# Side-Chain Substitutions in a Minibinder Against a Vibrio Antitoxin

The target was a Vibrio protein containing an antitoxin Xre/MbcA/ParS-like toxin-binding domain, and the sequence shown may be just one domain of it.

Target sequence: MNITERITSILKIWGASPQQIQNVVDSGNLELQREHISGIEECLQMLYPDSSRKVSFLKQPSKSVFFEGKKPIDVICSGDEAMLSEAHYIIRSMLCV

The binder was a helical miniprotein of 63 residues.

Starting design: SLEEYIRRLKKLRNKIAEEYEEVLRQDPNPSPATIAYYEHDLRALDKKIAEAERELREEEAQQ

In silico complex, binder last:
């Protein structure tokens, strides 16, 4: 399974729109995108063993300082590499509290 | 499952440890904030792993 297929598979599980998936796969360095998106999914599986809670976290506005009331999935799938990287490390840090 | 959860925590812990080693390879004297960041996360994960392993042993002892 190629890099694009791996990314698309995860984003579909998250309930990303076709436009959001396109934003990610068109945004540049696919290996970097895959690394962060795969890492986020691994962290989310540990934070939210129930898939519905995982998707709820991603699709509901987050009051956290970093997400500033935006939906985490909108930030992750914005096509902005810096926002993707920061979202990855914020979500990973949620496991370390 | 609890066994799978433990395996995933250990994988994450190892990945963060590898990141820390690379930081030290690039800069043998990083800022105290960088050191504290990595050591805090590694300690937090070690604690979670130990707690999960204790829970697994308790489950196995009830069988």
């Amino acid at each position: 399974m190629n890099i694009t297929e791996r990314i698309t598979s995860i984003l579909k599980i998250w309930g990303a729109s076709p436009q959001q998936i396109q934003n990610v796969v068109d945004s540049g360095n696919l290996e970097l995108q895959r690394e962060h998106i795969s890492g986020i999914e691994e962290c989310l599986q540990m934070l939210y063993p129930d898939s519905s809670r995982k998707v709820s976290f991603l699709k509901q506005p987050s009051k956290s300082v970093f997400f500033e009331g935006k939906k985490p999935i909108d930030v992750i799938c914005s096509g902005d590499e810096a926002m993707l990287s920061e979202a990855h490390y914020i979500i990973r840090s949620m496991l370390c509290v | 499952s609890l066994e799978e959860y433990i395996r995933r925590l250990k994988k994450l812990r190892n990945k963060i440890a590898e990141e820390y080693e690379e930081v030290l390879r690039q800069d043998p004297n990083p800022s105290p904030a960088t050191i504290a960041y990595y050591e805090h996360d590694l300690r937090a994960l070690d604690k979670k792993i130990a707690e999960a392993e204790r829970e697994l042993r308790e489950e196995e002892a009830q069988q």

The site comprised the target's helical residues Glu42, Cys43, Gln45, Met46, Tyr89 and Arg92 through Leu95, together with Cys96 in a loop. The binder faced it with two helices. All structures and binding effects described here were computed, not measured.

Each variant was made from, and compared with, the working design, meaning the best one so far. Substitutions always refer to the binder.

## Design 1: Glu19Leu and Asp41Tyr

This pair was predicted to bind much more weakly. Glu19, in helix 1, had formed a salt bridge with target Arg92, while Asp41, in helix 2, had rested against target Cys96. Leucine cannot form that bridge and tyrosine adds considerable bulk, so either could have been responsible. No reliable binding pose emerged.

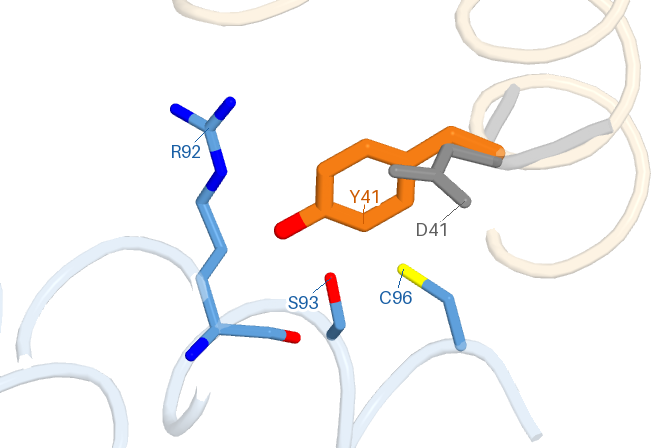
Asp41Tyr overlaid on the earlier pose, with the old side chain in gray, the new one in orange, and target Arg92, Ser93 and Cys96 in blue. Throughout, dashed lines are the polar contacts of just the one model drawn; some don't hold up in repeat predictions, and the text doesn't count them.

## Design 2: Glu19Asp

Glu19Asp underperformed in silico. Aspartate keeps the negative charge but is one methylene shorter, which may have left it unable to reach target Arg92 comfortably. The binder's placement became uncertain.

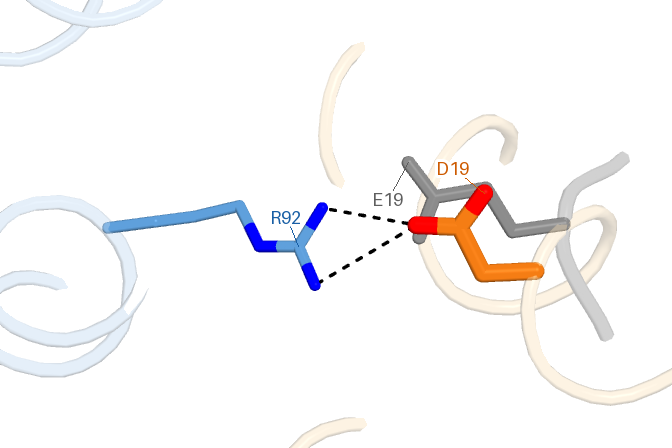
Glu19Asp with target Arg92.

## Design 3: Ile16Asp and Leu45Tyr

Together, these substitutions were computed to be strongly unfavorable. Ile16, in helix 1, had lain against target Arg92, and Leu45, in helix 2, against target Cys96. An acid might seem a natural partner for arginine, but arginine's stem also offers a surface for nonpolar packing. Losing that packing or crowding Cys96 could explain the lack of a dependable pose.

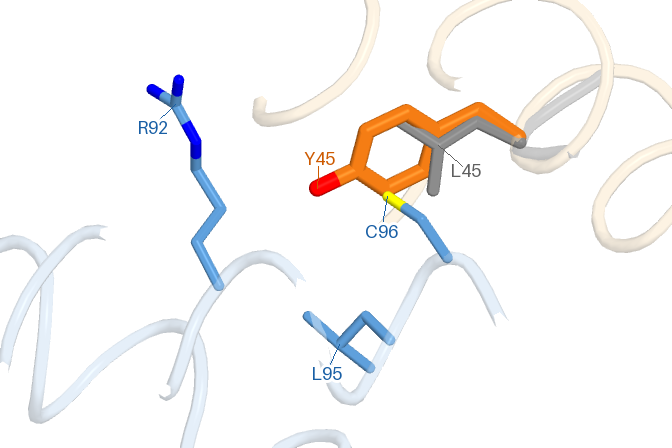
Leu45Tyr superimposed on the earlier pose, near target Arg92, Leu95 and Cys96.

## Design 4: Leu12Pro and Lys48Arg

The variant carrying Leu12Pro and Lys48Arg was inferior by the score. Leu12, in helix 1, had bridged target Met46 and Arg92, and Lys48, in helix 2, had leaned on target Leu95. Proline lacks the amide hydrogen needed for helical hydrogen bonding, making it the likelier cause, although the pair did not separate the effects. The pose was unresolved.

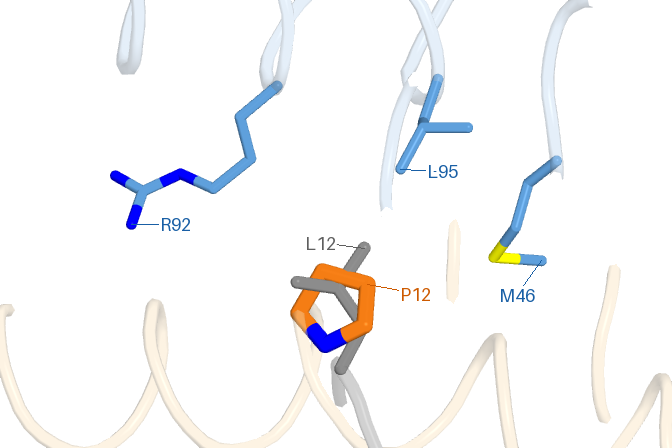
Leu12Pro with target Met46, Arg92 and Leu95.

## Design 5: Glu19Trp

Tryptophan at position 19 underperformed by a wide margin in silico. An indole ring can stack against arginine, but no trustworthy pose showed it doing so here. Giving up the salt bridge to target Arg92 was the probable cost.

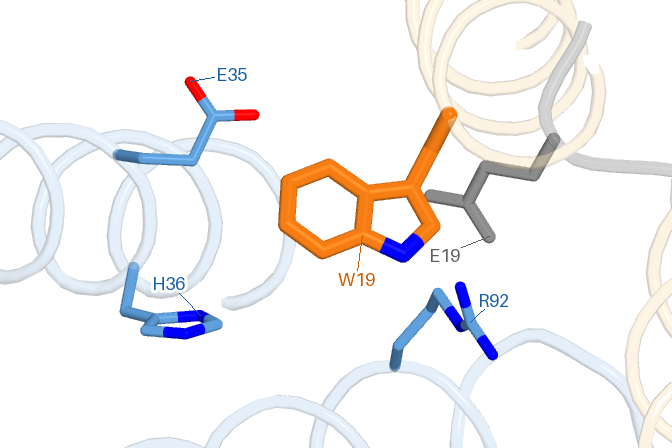
Glu19Trp with target Glu35, His36 and Arg92.

## Design 6: His40Met and Lys48Met

Predicted binding weakened sharply with these two methionines. His40, in helix 2, had only grazed target Cys96, whereas Lys48 had lain against target Leu95. Both substitutions traded a polar group for a nonpolar one, and without a settled pose neither could be singled out.

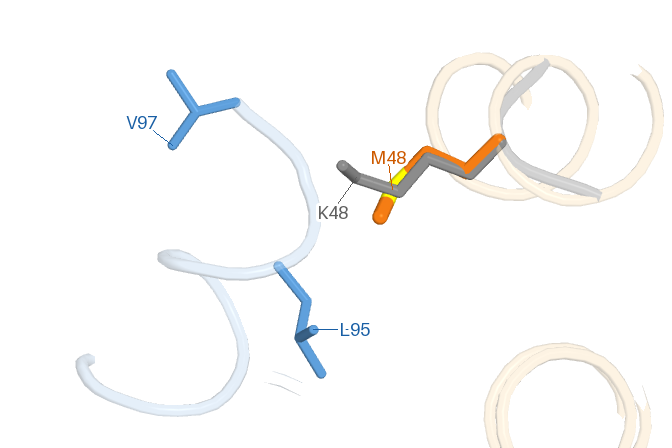
Lys48Met overlaid on the earlier pose, beside target Leu95 and Val97.

## Design 7: Lys48Glu

Lys48Glu was computed to be highly unfavorable, and the binder could not be placed with confidence. Glutamate has a shorter nonpolar stem to lay against target Leu95. Its negative charge may also have been poorly suited to the backbone oxygens near the end of the target's helix.

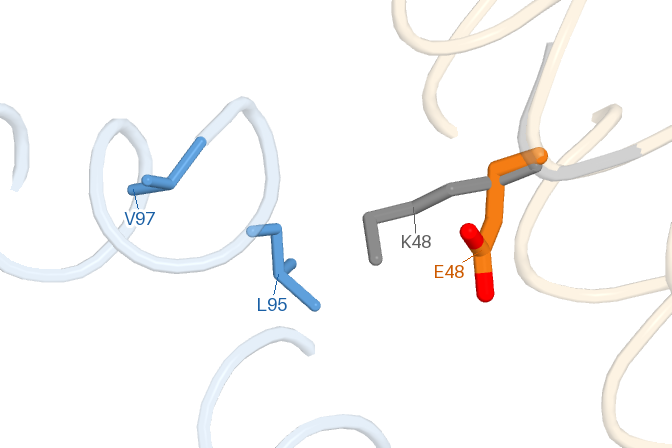
Lys48Glu superimposed on the earlier pose, near target Leu95 and Val97.

## Design 8: Leu12Asn and His40Phe

This design was far inferior by the score. Asparagine put a small polar group where leucine had packed against target Met46 and Arg92, and phenylalanine enlarged a side chain at the fringe of target Cys96. Lost packing was a plausible cause, but the pose was uncertain and the two effects were entangled.

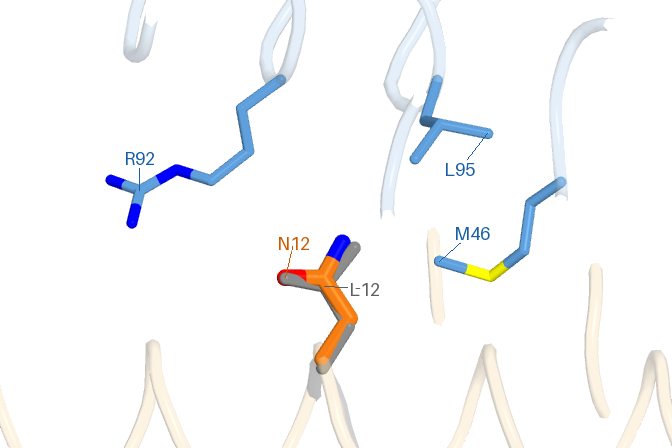
Leu12Asn overlaid on the earlier pose, with target Met46, Arg92 and Leu95.

## Design 9: Lys48Arg

On its own, Lys48Arg was predicted to bind more tightly, and it became the working design. Arginine retained lysine's packing against target Leu95 and added a hydrogen bond to that residue's backbone. Its longer reach and broad, hydrogen-donating guanidinium group probably allowed both contacts at once. The result also implicated proline in Design 4.

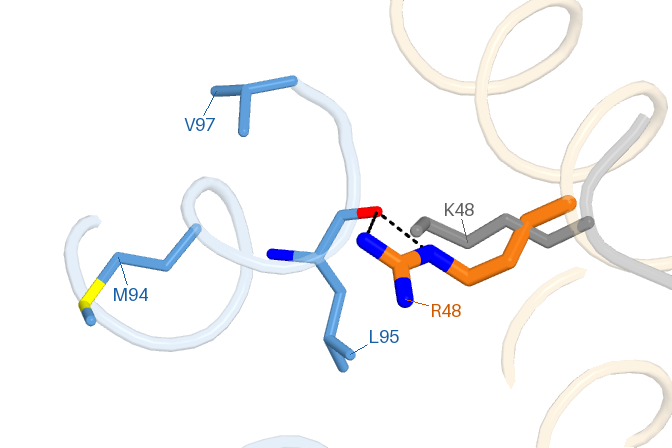
Lys48Arg with target Met94, Leu95 and Val97.

## Design 10: Glu19Lys

Reversing the charge with Glu19Lys gave much weaker predicted binding and no credible pose. The former partner of target Arg92 would now be expected to repel it. With the aspartate and tryptophan results, this suggested that position 19 needed both a negative charge and sufficient length.

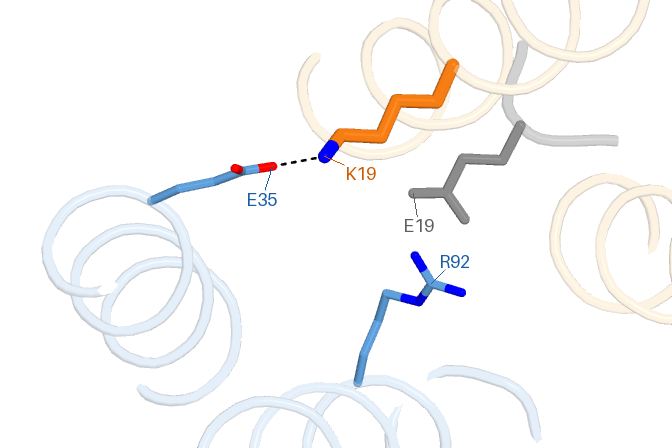
Glu19Lys with target Glu35 and Arg92.

## Design 11: Leu12Met

Leu12Met greatly underperformed the working design in silico. Leucine had packed against target Arg92, and methionine is similarly nonpolar, so the contacts did not explain so large a loss. Leucine's branched shape may have mattered, but there was no reliable pose to confirm this.

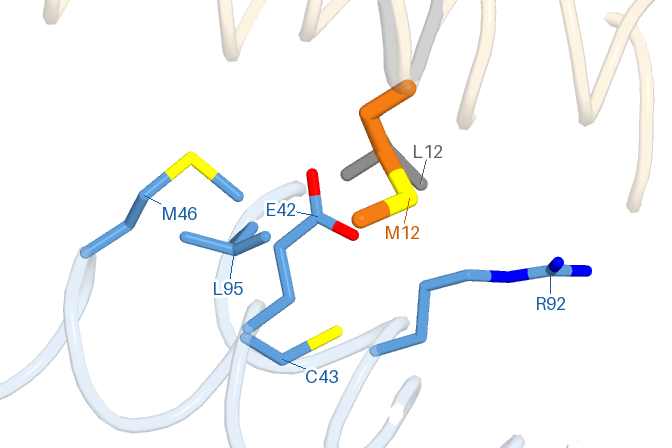
Leu12Met with target Glu42, Cys43, Met46, Arg92 and Leu95.

## Design 12: Arg48Met

Arg48Met was computed to be unfavorable, leaving the pose in doubt. Methionine could in principle still pack against target Leu95, but its side chain cannot donate a hydrogen bond to the backbone. Nonpolar length alone appeared insufficient here.

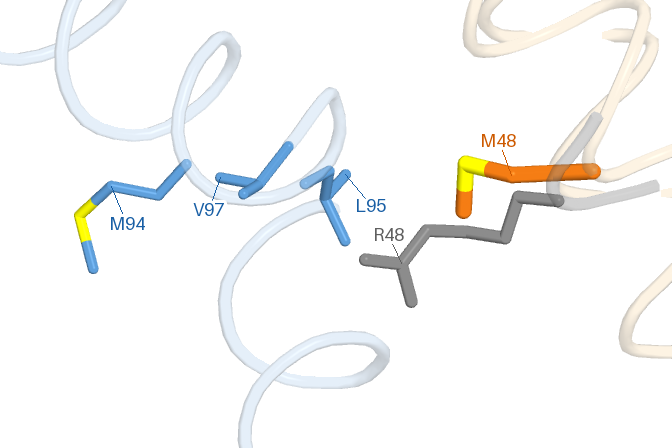
Arg48Met with target Met94, Leu95 and Val97.

## Design 13: Lys15Glu

Lys15Glu left predicted binding essentially unchanged and was not carried forward. Neither side chain at this helix 1 position made a persistent contact with the target, which probably explained why even a charge reversal was tolerated.

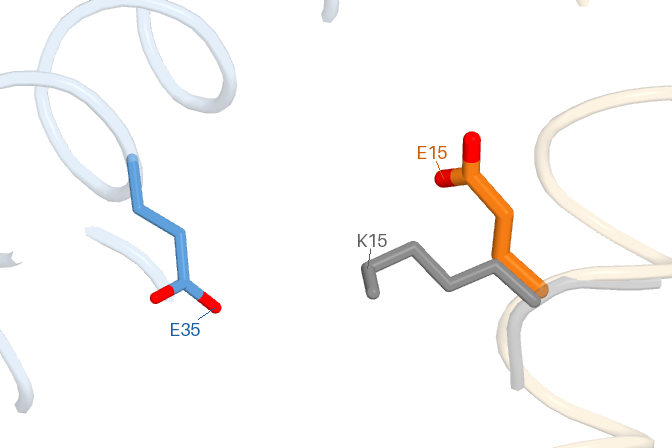
Lys15Glu with target Glu35.

## Design 14: Asp41Tyr

Tested alone, Asp41Tyr was markedly inferior by the score. The compact aspartate had sat against target Cys96, where an aromatic ring may not have fitted, and no dependable pose was found. This substitution could therefore have accounted for much of the loss in Design 1.

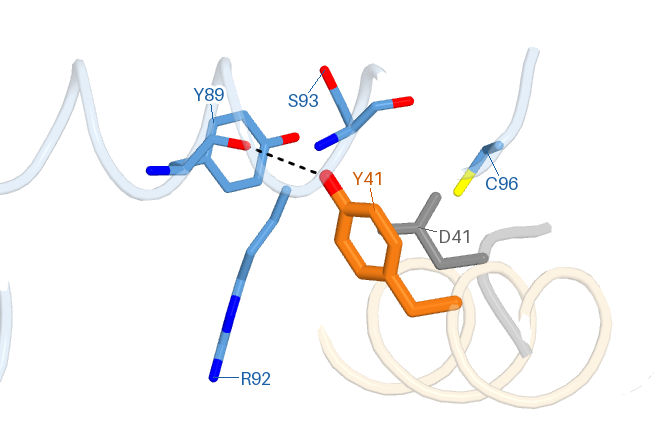
Asp41Tyr with target Tyr89, Arg92, Ser93 and Cys96.

## Design 15: Tyr5Val and Leu45Tyr

The combination was predicted to bind far more weakly. Tyr5, in helix 1, had packed against target Met46, which the much smaller valine might not reach. Tyrosine at position 45 again risked crowding target Cys96, though it was never tested alone. The binder's position was unresolved.

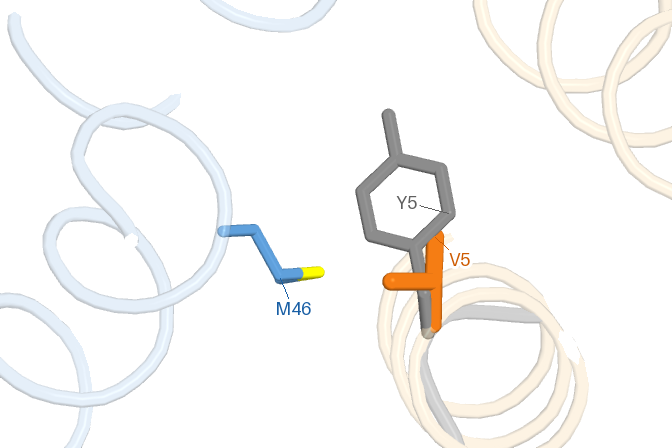
Tyr5Val superimposed on the earlier pose, beside target Met46.

## Design 16: Arg8Ile

Arg8Ile underperformed heavily in silico. In helix 1, Arg8 had hydrogen-bonded to target Gln45 while packing against target Met46. The short, nonpolar isoleucine could not supply that bond and probably reached Met46 less well. No convincing pose remained.

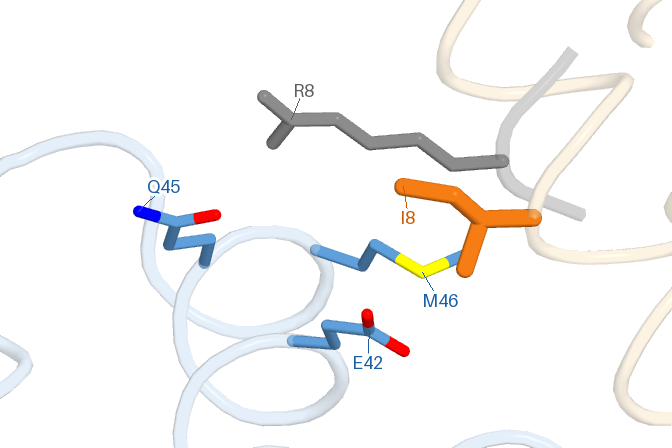
Arg8Ile with target Glu42, Gln45 and Met46.

## Design 17: Arg8Phe and Asp41Met

Arg8Phe with Asp41Met was computed to be unfavorable. The binder shifted, bringing Phe8 against target Glu42, Cys43, Met46 and Leu95, and Met41 against target Arg92, Ser93 and Cys96. Binder Tyr37 gained packing against target Tyr89 and hydrogen bonds to its backbone and to target Arg92.

However, the hydrogen bond to target Gln45 disappeared, binder Tyr5 and Leu9 left target Met46, and binder Arg48 lost its packing against target Leu95. The new contacts apparently did not compensate for those they displaced.

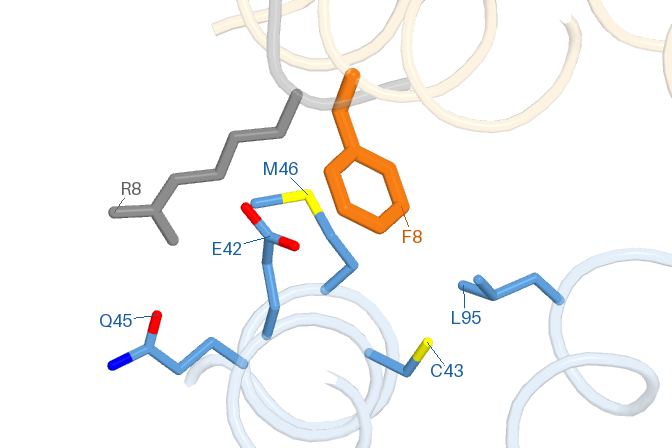
Arg8Phe with target Glu42, Cys43, Gln45, Met46 and Leu95.

## Design 18: Leu9Met

Methionine in place of Leu9 was inferior by the score. This helix 1 leucine had packed against target Met46. A more flexible, unbranched side chain may have fitted less snugly, although the uncertain pose left the reason open.

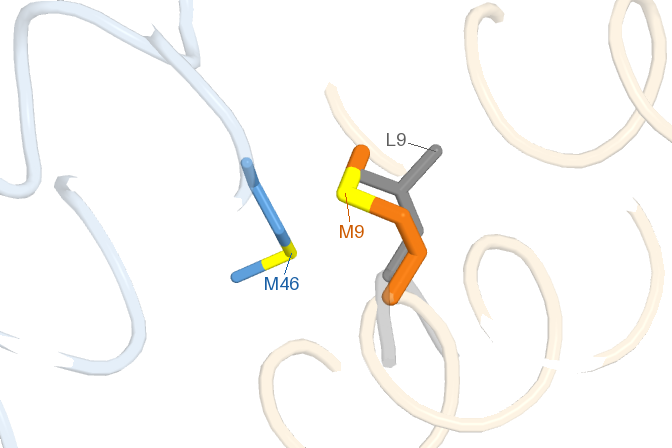
Leu9Met with target Met46.

## Design 19: Tyr37Lys and Glu51Asp

This pair was predicted to bind much more tightly and became the working design. In helix 2, Tyr37 had only brushed target Arg92, whereas Lys37 formed a hydrogen bond with target Ser93, a suitable partner for an amine on a long, flexible chain. Position 51, in the same helix, made no lasting target contact before or after. The new bond was the likeliest explanation, but neither substitution was tested separately.

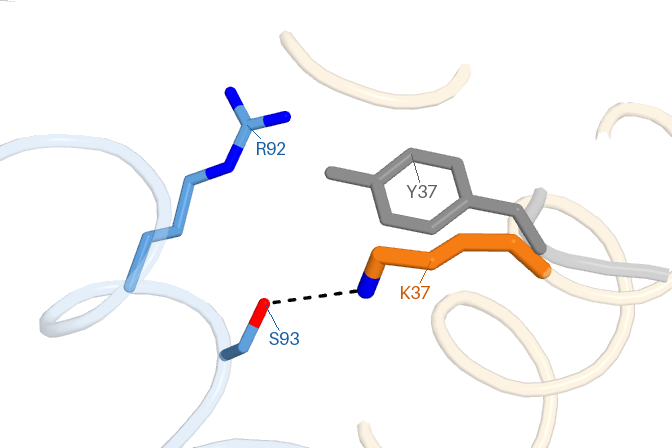
Tyr37Lys with target Arg92 and Ser93.

## The final design and the target's preferences

Design 19 was the best overall, carrying Tyr37Lys, Lys48Arg and Glu51Asp. It far outperformed the starting design in silico, and its interface was predicted with confidence.

Final design: SLEEYIRRLKKLRNKIAEEYEEVLRQDPNPSPATIAKYEHDLRALDKRIADAERELREEEAQQ

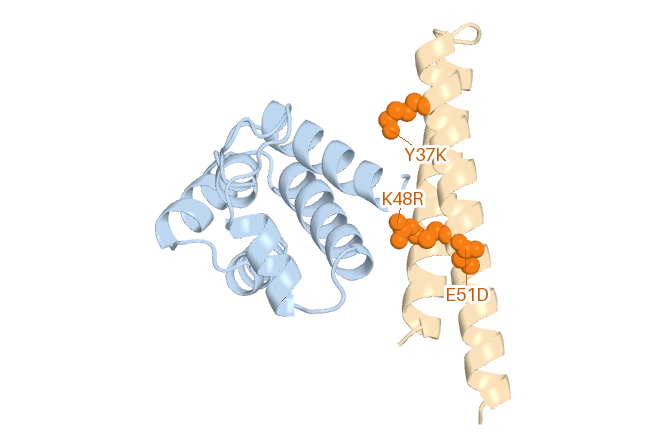
The final complex, with the target in pale blue, the binder in pale orange, and side chains that differ from the start as orange spheres.

On binder helix 1, the predictions favored nonpolar packing from Tyr5, Leu9 and Leu12 around target Met46, and from Leu12 and Ile16 against target Arg92. They also favored long polar side chains, with Arg8 hydrogen-bonding to target Gln45 and Glu19 pairing with target Arg92. Binder Lys11 formed a salt bridge with target Glu42 but was never varied.

On helix 2, the favored design set Asp41, Ala44 and Leu45 against target Cys96, with Leu45 also touching target Leu95. It used long hydrogen-bond donors on either side: Arg48 for the backbone of target Leu95 and, less certainly, Lys37 for target Ser93.

The predictions argued against shortening or removing the acid at binder position 19, placing tyrosine at 41, and using an acidic or purely nonpolar residue at 48. They also disfavored replacing Arg8 with a nonpolar side chain, or Leu9 or Leu12 with methionine. Overall, they favored preserving the existing packing while adding hydrogen bonds at its edges.